A helical minibinder against a bacterial transglutaminase-like protein

The surface covered by the binder consisted mostly of loops, with a short stretch of strand, on a bacterial transglutaminase-like domain-containing protein. The binder was a helical chain of 91 residues. All structures and changes in binding described here came from computation, not experiment.

Target sequence: MNDYLVSDTIVDWKAPEVRQKALDLTRSLAGDVDKARCLYEWVRDAIPHSNDVGMDVVTCTASGVLRHGTGICFAKSHLLAALLRAVGIPAGFCYQVLRLDPPVNNELVLHGFNCVYLATLNKWIRLDARGNTGSIDAQFSVEKEQLAFDMDPAAGEFIYETIFAAPVPSVVDKLRKYDSRKELWLDLPRAF

Starting binder sequence: GSEELEEALAAAKAVLAEALEEILAEVKGEETKRVAREVMERQRTVESVEEFKRLDRVTAKLVRLLREEDPELNKILRRAGRRMYNFFMNQ

Structure prediction before any mutation:
Amino acid sequence: MNDYLVSDTIVDWKAPEVRQKALDLTRSLAGDVDKARCLYEWVRDAIPHSNDVGMDVVTCTASGVLRHGTGICFAKSHLLAALLRAVGIPAGFCYQVLRLDPPVNNELVLHGFNCVYLATLNKWIRLDARGNTGSIDAQFSVEKEQLAFDMDPAAGEFIYETIFAAPVPSVVDKLRKYDSRKELWLDLPRAF
Amino acid sequence: GSEELEEALAAAKAVLAEALEEILAEVKGEETKRVAREVMERQRTVESVEEFKRLDRVTAKLVRLLREEDPELNKILRRAGRRMYNFFMNQ
């Protein structure tokens, strides 16, 4: 459980701006369920996905996402984990494999999101803060999970069962390799 | 290329129309029907990817109405949306 509370160079919740944002958003909330919902909904709604709004910057660290006000799914999951950990809520990283159709080379690529431990319920839940646009409708729910993307096993899509305590290195490497989201988009992290 | 984008647009419009037809056959709420018909009417005149993306706002309204009214119809629209995003790289 302590591993899911760590601050590091990516999930840098000890950075003053990250810690302060988490406290400001949850100051009037008492329980972990309400805090987690509030932080999740804020990241989902207030931090636009870079592809949705046509921003080309690539962000990686939680503080970087907060400063730039944008990120792709992985970067947003780094910010959400940081905000949750800053208020004592264990948070990890989850990954799923999605098939993208041409022109993106019709290959299996990663999508990243979070898993959060709600001590009040003694339960891990999965949360996808990618951002809701058009028909994407990810929700906070303790009863019925609703991620941004449904899985199609016939297409080779699946969700990794592991809840990672740190972002997987291959994802971090890709986010650090490119300054341009458009370039990153042509070389998205793949299944590991 | 441009031929691949035109094919992707046609496929996305077909997927959306099929989902909306299924939704309209089952949906009961009058506001939800009205919004679904609006999306259907607007998608018919779409001729570019940029115009198709402008449907996102009204589509988002429809998905929220369906979530409250009929989670199974909400699921139909979300699945169609996934297929449409795959055609356009809308991530």
């Amino acid at each position: 459980m302590n591993d899911y509370l760590v601050s590091d160079t990516i999930v840098d919740w000890k950075a003053p701006e990250v810690r302060q944002k988490a406290l400001d958003l949850t100051r009037s909330l008492a329980g972990d369920v309400d805090k987690a919902r509030c932080l999740y909904e804020w990241v989902r709604d207030a931090i636009p996905h870079s592809n949705d709004v046509g921003m080309d910057v690539v962000t990686c660290t939680a503080s970087g996402v907060l400063r730039h006000g944008t990120g792709i799914c992985f970067a947003k999951s780094h910010l959400l984990a940081a905000l949750l950990r800053a208020v004592g809520i264990p948070a990890g990283f989850c990954y799923q494999v999605l098939r993208l159709d041409p022109p993106v080379n019709n290959e299996l690529v990663l999508h990243g999101f979070n898993c959060v431990y709600l001590a009040t319920l003694n339960k891990w839940i999965r949360l996808d803060a990618r951002g809701n646009t058009g028909s994407i409708d990810a929700q906070f729910s303790v009863e019925k999970e609703q991620l941004a993307f449904d899985m199609d096993p016939a297409a080779g899509e699946f969700i990794y069962e592991t809840i990672f305590a740190a972002p997987v290195p291959s994802v971090v490497d890709k986010l650090r390799k490119y300054d341009s989201r458009k370039e990153l988009w042509l070389d998205l992290p793949r299944a590991f | 290329g441009s031929e691949e984008l035109e094919e992707a647009l046609a496929a996305a419009k077909a997927v959306l129309a099929e989902a909306l037809e299924e939704i309209l056959a089952e949906v009961k709420g009058e506001e939800t029907k009205r919004v679904a018909r609006e999306v259907m009417e607007r998608q018919r005149t779409v001729e570019s990817v940029e115009e198709f993306k402008r449907l996102d706002r009204v589509t988002a309204k429809l998905v929220r109405l369906l979530r409250e009214e009929d989670p199974e119809l909400n699921k139909i629209l979300r699945r169609a949306g996934r297929r449409m995003y795959n055609f356009f790289m809308n991530q």

Each design was made by mutating the working design, the best binder so far, and was compared with it.

1. Tyrosine in place of Arg67, with leucine in place of Asn86, was predicted to destabilize the complex greatly. Arg67, on helix 3, had formed a salt bridge with target Asp137, whereas tyrosine only grazed target Gln146. On helix 4, leucine rested against target Leu100 but could not keep the asparagine's hydrogen bond to the backbone of target Arg99. Either loss may have mattered.

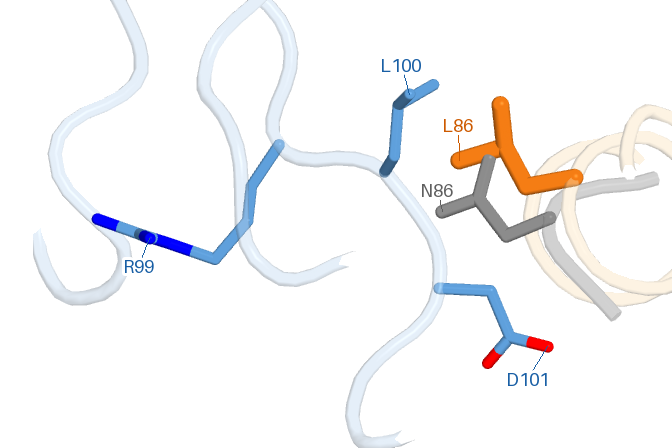
Leucine in place of Asn86 near target Arg99, Leu100 and Asp101, with the old side chain gray, the new one orange and target residues blue. Here and below, any dashes link polar atoms that lie close in one sampled model; some don't hold up in repeat predictions, and the text doesn't count them.

2. With proline in place of Arg82 and phenylalanine in place of Tyr85, both on helix 4, the modelled interface deteriorated. Arg82 had paired with target Glu157 and hydrogen-bonded to the backbone of target Asp150. Proline, which tends to disrupt helices, merely lay against target Ile136 and Phe149. The binder shifted, and its phenylalanine met target Thr133.

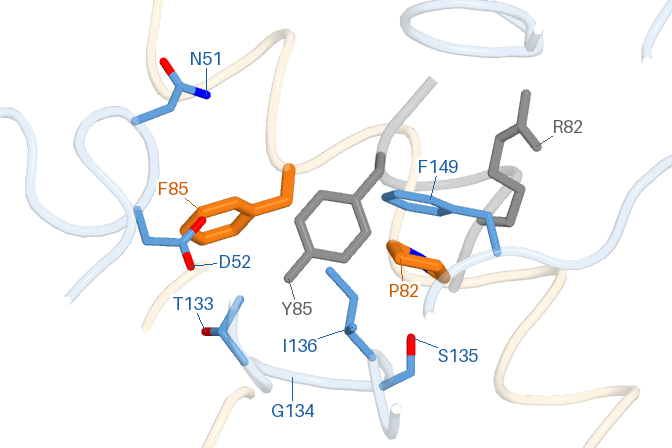
Proline in place of Arg82 and phenylalanine in place of Tyr85, with target Thr133, Ile136 and Phe149.

3. Glutamate in place of Arg82, on its own, was predicted to destabilize the complex severely. No reliable binding arrangement emerged. The mutation would have turned a negative charge toward target Asp150 and Glu157, presumably replacing attraction with repulsion.

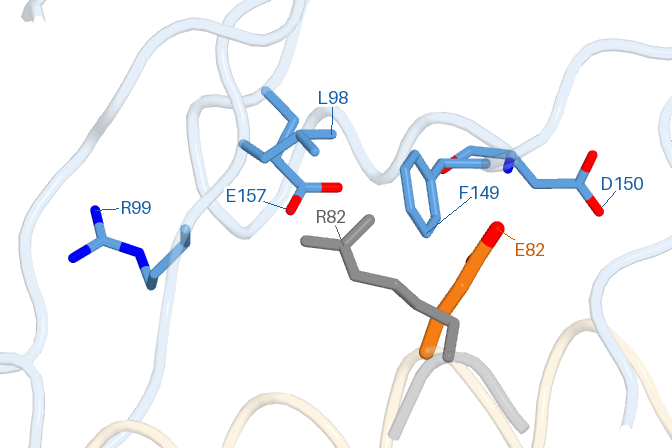
Glutamate in place of Arg82, laid onto the earlier pose beside target Asp150 and Glu157.

4. Glutamate in place of Arg37 and asparagine in place of Asp56 made the modelled interface deteriorate sharply, leaving the binder's placement uncertain. Asp56, on helix 3, had hydrogen-bonded to target Thr133, while Arg37, on helix 2, had no lasting target contact. Asparagine can also form hydrogen bonds, so the contacts did not explain so large a change.

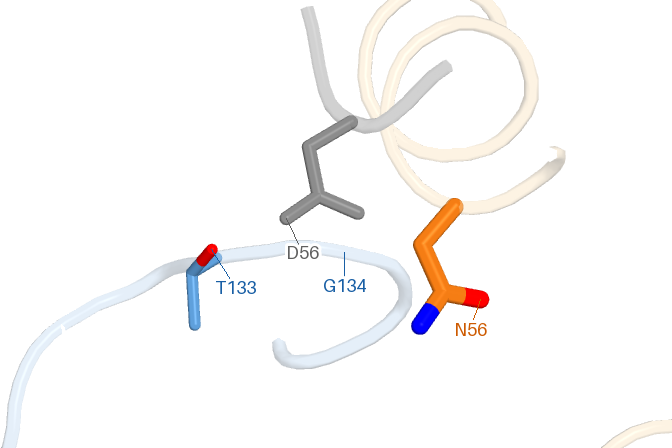
Asparagine in place of Asp56, with target Thr133 and Gly134.

5. Lysine in place of Arg78, together with glutamine in place of Asn86, was predicted to destabilize the complex greatly. The binder found no dependable position. Both helix 4 mutations were conservative, but altered reach could have disturbed Arg78's salt bridge to target Asp150 or Asn86's bond to the backbone of target Arg99.

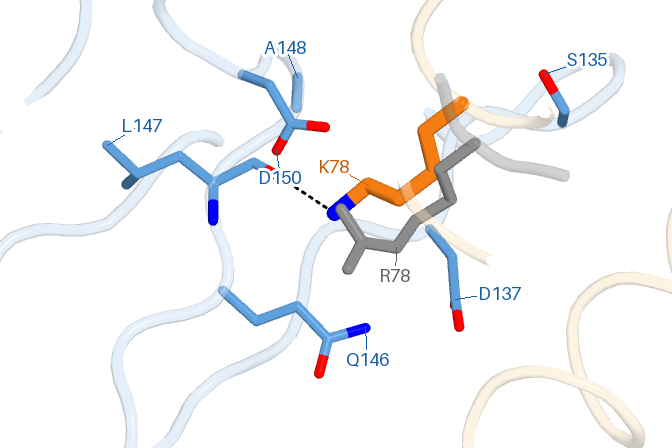
Lysine in place of Arg78, with target Asp137, Gln146 and Asp150.

6. With glutamine in place of Asn74, the modelled interface improved. This helix 4 position kept its hydrogen bond to target Asp137 and added one to target Gln146, probably because the extra methylene extended the amide's reach. Binder Met89 also settled against target Trp185, although binder Arg78 left target Asp137. This became the working design.

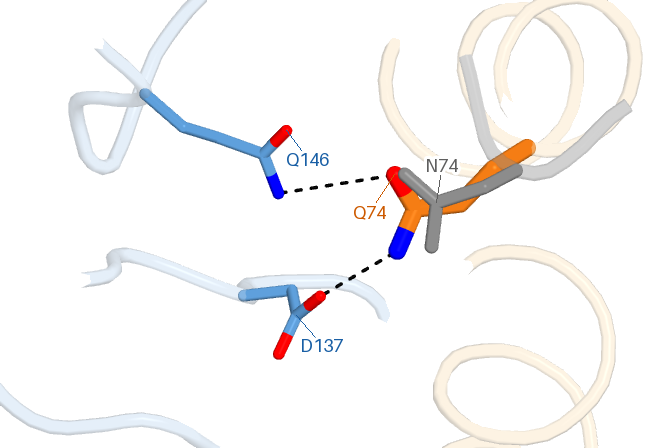
Glutamine in place of Asn74, with target Asp137 and Gln146.

7. A large destabilization was predicted for isoleucine in place of Arg82 combined with arginine in place of Met89. No trustworthy arrangement was obtained. Isoleucine could not pair with target Glu157, and arginine put a charge where the helix 4 methionine had lain against nonpolar Leu100 and Trp185 of the target. Both were plausible causes.

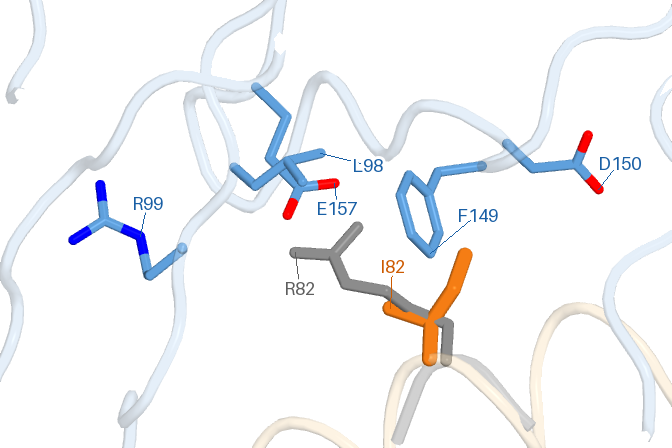
Isoleucine in place of Arg82, laid onto the earlier pose near target Phe149, Asp150 and Glu157.

8. Threonine in place of Val63, with serine in place of Asp70, was predicted to stabilize the complex. Similar to valine in shape, the helix 3 threonine stayed against target Ser135 and Asp137 and added a hydrogen bond to the backbone of target Gly134. That bond was the likelier source of the gain, since binder loop position 70 made no persistent contact before or after. Both mutations entered the working design.

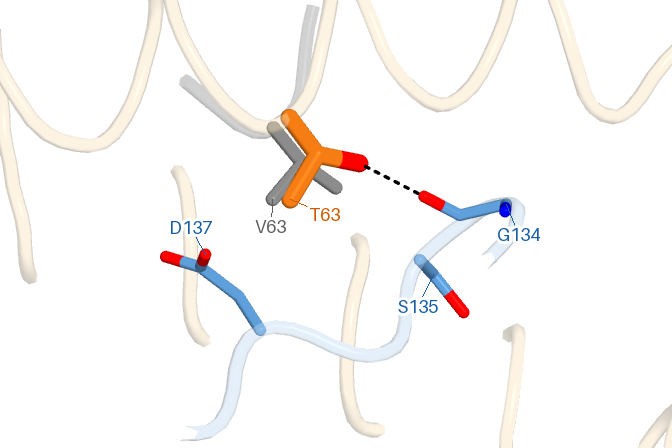
Threonine in place of Val63, with target Gly134, Ser135 and Asp137.

9. The modelled interface deteriorated with alanine in place of Thr59 and glutamate in place of Tyr85. Thr59, on helix 3, had covered target Gly134 and Ser135, but the smaller alanine reached only the glycine. Position 85 was peripheral with either side chain. Lost packing may have contributed, as may the added negative charge near an acidic surface.

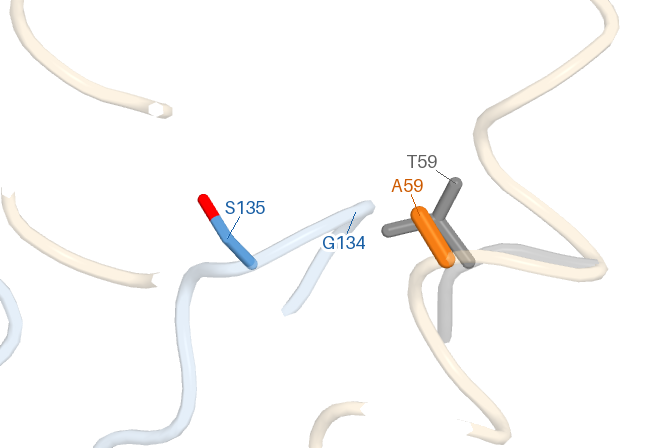
Alanine in place of Thr59, with target Gly134 and Ser135.

10. Tyrosine in place of Asp56 was predicted to destabilize the complex. It exchanged the hydrogen bond to target Thr133 for one to target Ser135, while binder Thr59 lost its contact with target Gly134 and Ser135. The rigid ring apparently made its own contacts at a neighbor's expense.

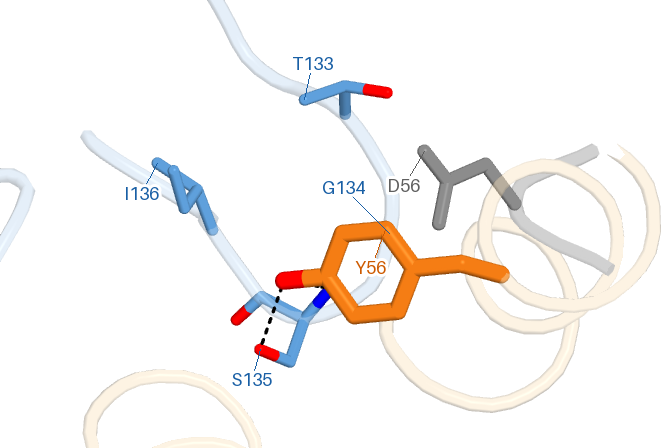
Tyrosine in place of Asp56, with target Thr133, Gly134 and Ser135.

11. Phenylalanine in place of Gln74 and tyrosine in place of Met89 caused a steep deterioration of the modelled interface. The binder could not be placed with confidence. Phenylalanine had no means of hydrogen-bonding to target Asp137 and Gln146, a likely cost, though the tyrosine's share remained unknown.

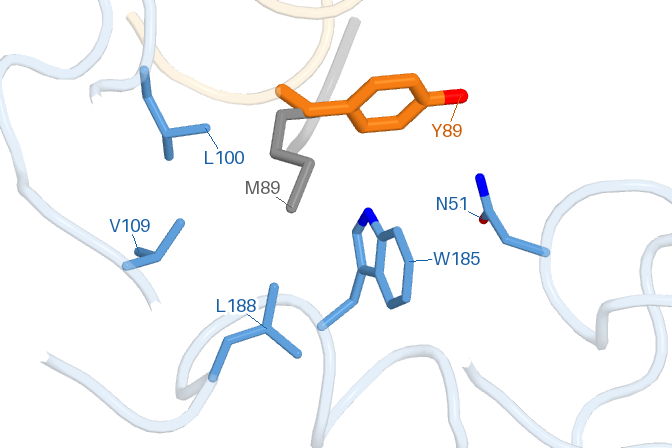
Tyrosine in place of Met89, laid onto the earlier pose near target Leu100, Trp185 and Leu188.

12. Lysine in place of Arg78 and tryptophan in place of Met89 left predicted stability about the same. Lysine preserved the salt bridge to target Asp150, which cast suspicion on the Asn86 mutation in design 5. Tryptophan extended methionine's nonpolar contacts to target Leu188, but binder Asn86 lost its backbone bond to target Arg99, perhaps offsetting this. Neither mutation was kept.

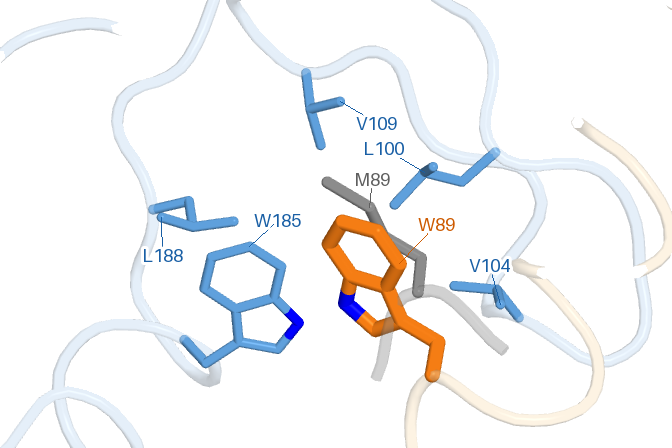
Tryptophan in place of Met89, with target Leu100, Trp185 and Leu188.

13. Valine in place of Thr59, with arginine in place of Leu77, was predicted to destabilize the complex severely, and no convincing arrangement remained. Valine closely matched threonine in size. The more drastic change put a long, charged side chain on helix 4 where leucine had only brushed target Ser135, possibly upsetting the binder's own packing.

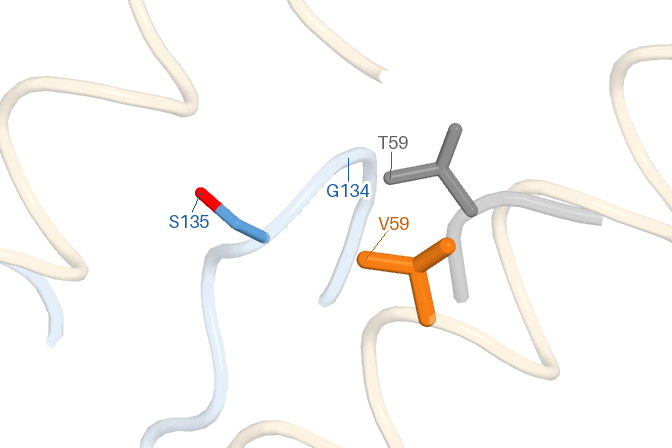
Valine in place of Thr59, with target Gly134 and Ser135.

14. With methionine in place of Leu77 and lysine in place of Arg82, the modelled interface held steady. Methionine leaned on target Ser135, while binder Thr63 lost its hydrogen bond. Lysine retained the salt bridge to target Glu157 and the bond to the backbone of target Asp150, suggesting that position 82 chiefly needed a long, positive side chain. The working design stood.

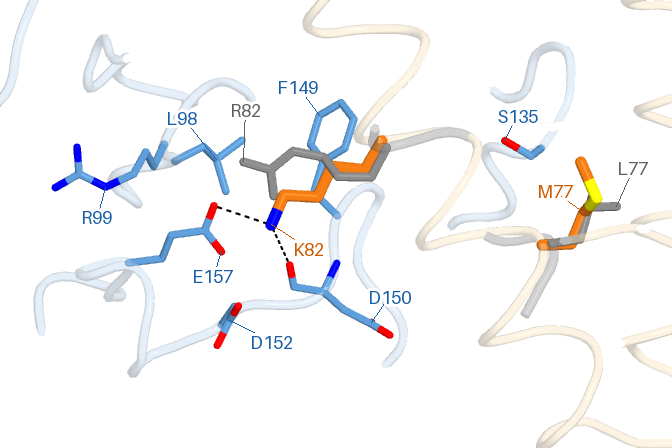
Methionine in place of Leu77 and lysine in place of Arg82, with target Ser135, Asp150 and Glu157.

15. Little change in stability was predicted for arginine in place of Asp56 with glutamate in place of the terminal Gln91. The binder shifted, both new side chains only skimmed the target, and the hydrogen bond to target Thr133 disappeared. Aspartate therefore seemed dispensable at position 56, at least in this pairing. Neither mutation was adopted.

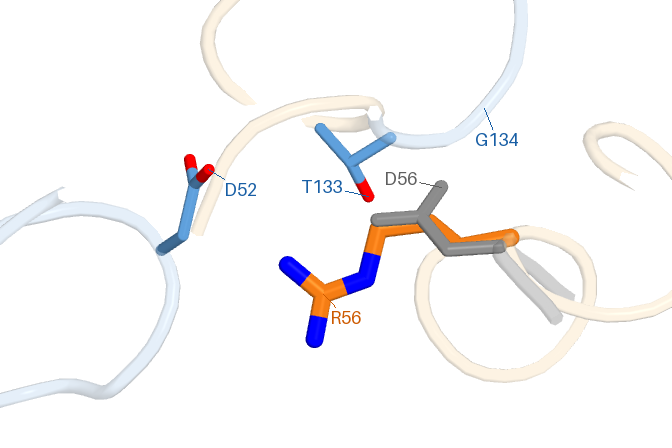
Arginine in place of Asp56, with target Asp52, Thr133 and Gly134.

16. Valine in place of Thr59 and aspartate in place of Ser70 left the modelled interface much as it was, and were not retained. Valine covered target Gly134 and Ser135 as threonine had, which implicated Arg77 in design 13. The restored aspartate made no lasting contact, supporting Thr63 as the useful mutation in design 8.

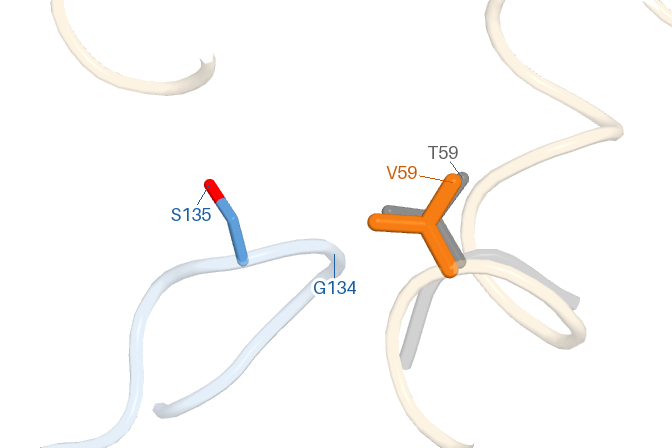
Valine in place of Thr59, with target Gly134 and Ser135.

17. Lysine in place of Glu4, with leucine in place of Ile76, was predicted to stabilize the complex. Lysine, on helix 1, scarcely reached target Val104, and leucine, on helix 4, stayed off the interface. However, binder Leu5 and Ala8 now met target Val104, and binder Asp56 bonded to the backbone of target Gly134, while binder Arg67 lost some packing. The benefit seemed indirect and could not be assigned to either mutation. Both were kept.

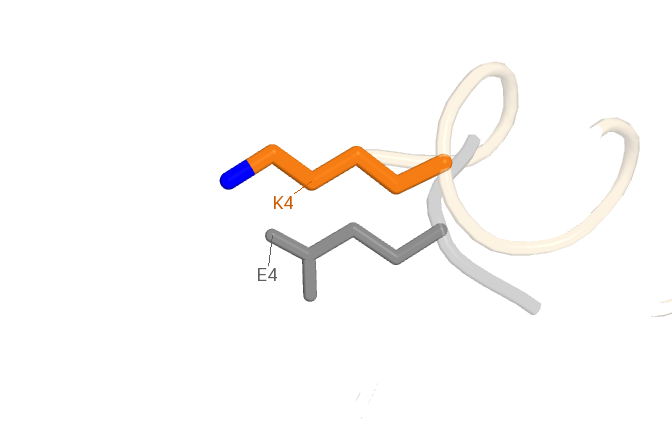
Lysine in place of Glu4, with the old binder laid onto the new pose and no target residue close enough to draw.

Design 17 was the best overall. Carrying Lys4, Thr63, Ser70, Gln74 and Leu76, it had a confidently modelled interface and was predicted to be far more stable in complex than the starting binder.

Final binder sequence: GSEKLEEALAAAKAVLAEALEEILAEVKGEETKRVAREVMERQRTVESVEEFKRLDRVTAKLTRLLREESPELQKLLRRAGRRMYNFFMNQ

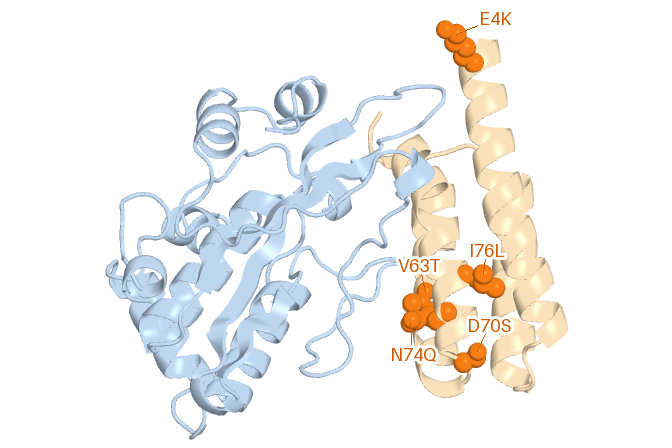
The final complex, with the target pale blue, the binder pale orange and side chains that differ from the start as orange spheres.

The predictions favored positive side chains facing the target's acidic residues: arginine or lysine at binder position 82 for Glu157 and at 78 for Asp150, and Arg67 for Asp137. They also favored polar groups of suitable reach, namely binder Gln74 beside target Asp137 and Thr63 against the exposed backbone of target Gly134. Threonine or valine suited binder position 59.

At the margins of the final model, binder Leu5 and Ala8 covered target Val104, and binder Tyr85 and Asn90 hydrogen-bonded to target Asn51. Position 89 accepted methionine or tryptophan, while Asn86, bonded to the target backbone, appeared best left alone. The clearest things to avoid were a negative charge at binder position 82 and tyrosine at 56. On less direct evidence, the predictions also disfavored arginine at 77 and nonpolar replacements for the polar side chains at 74, 82 and 86.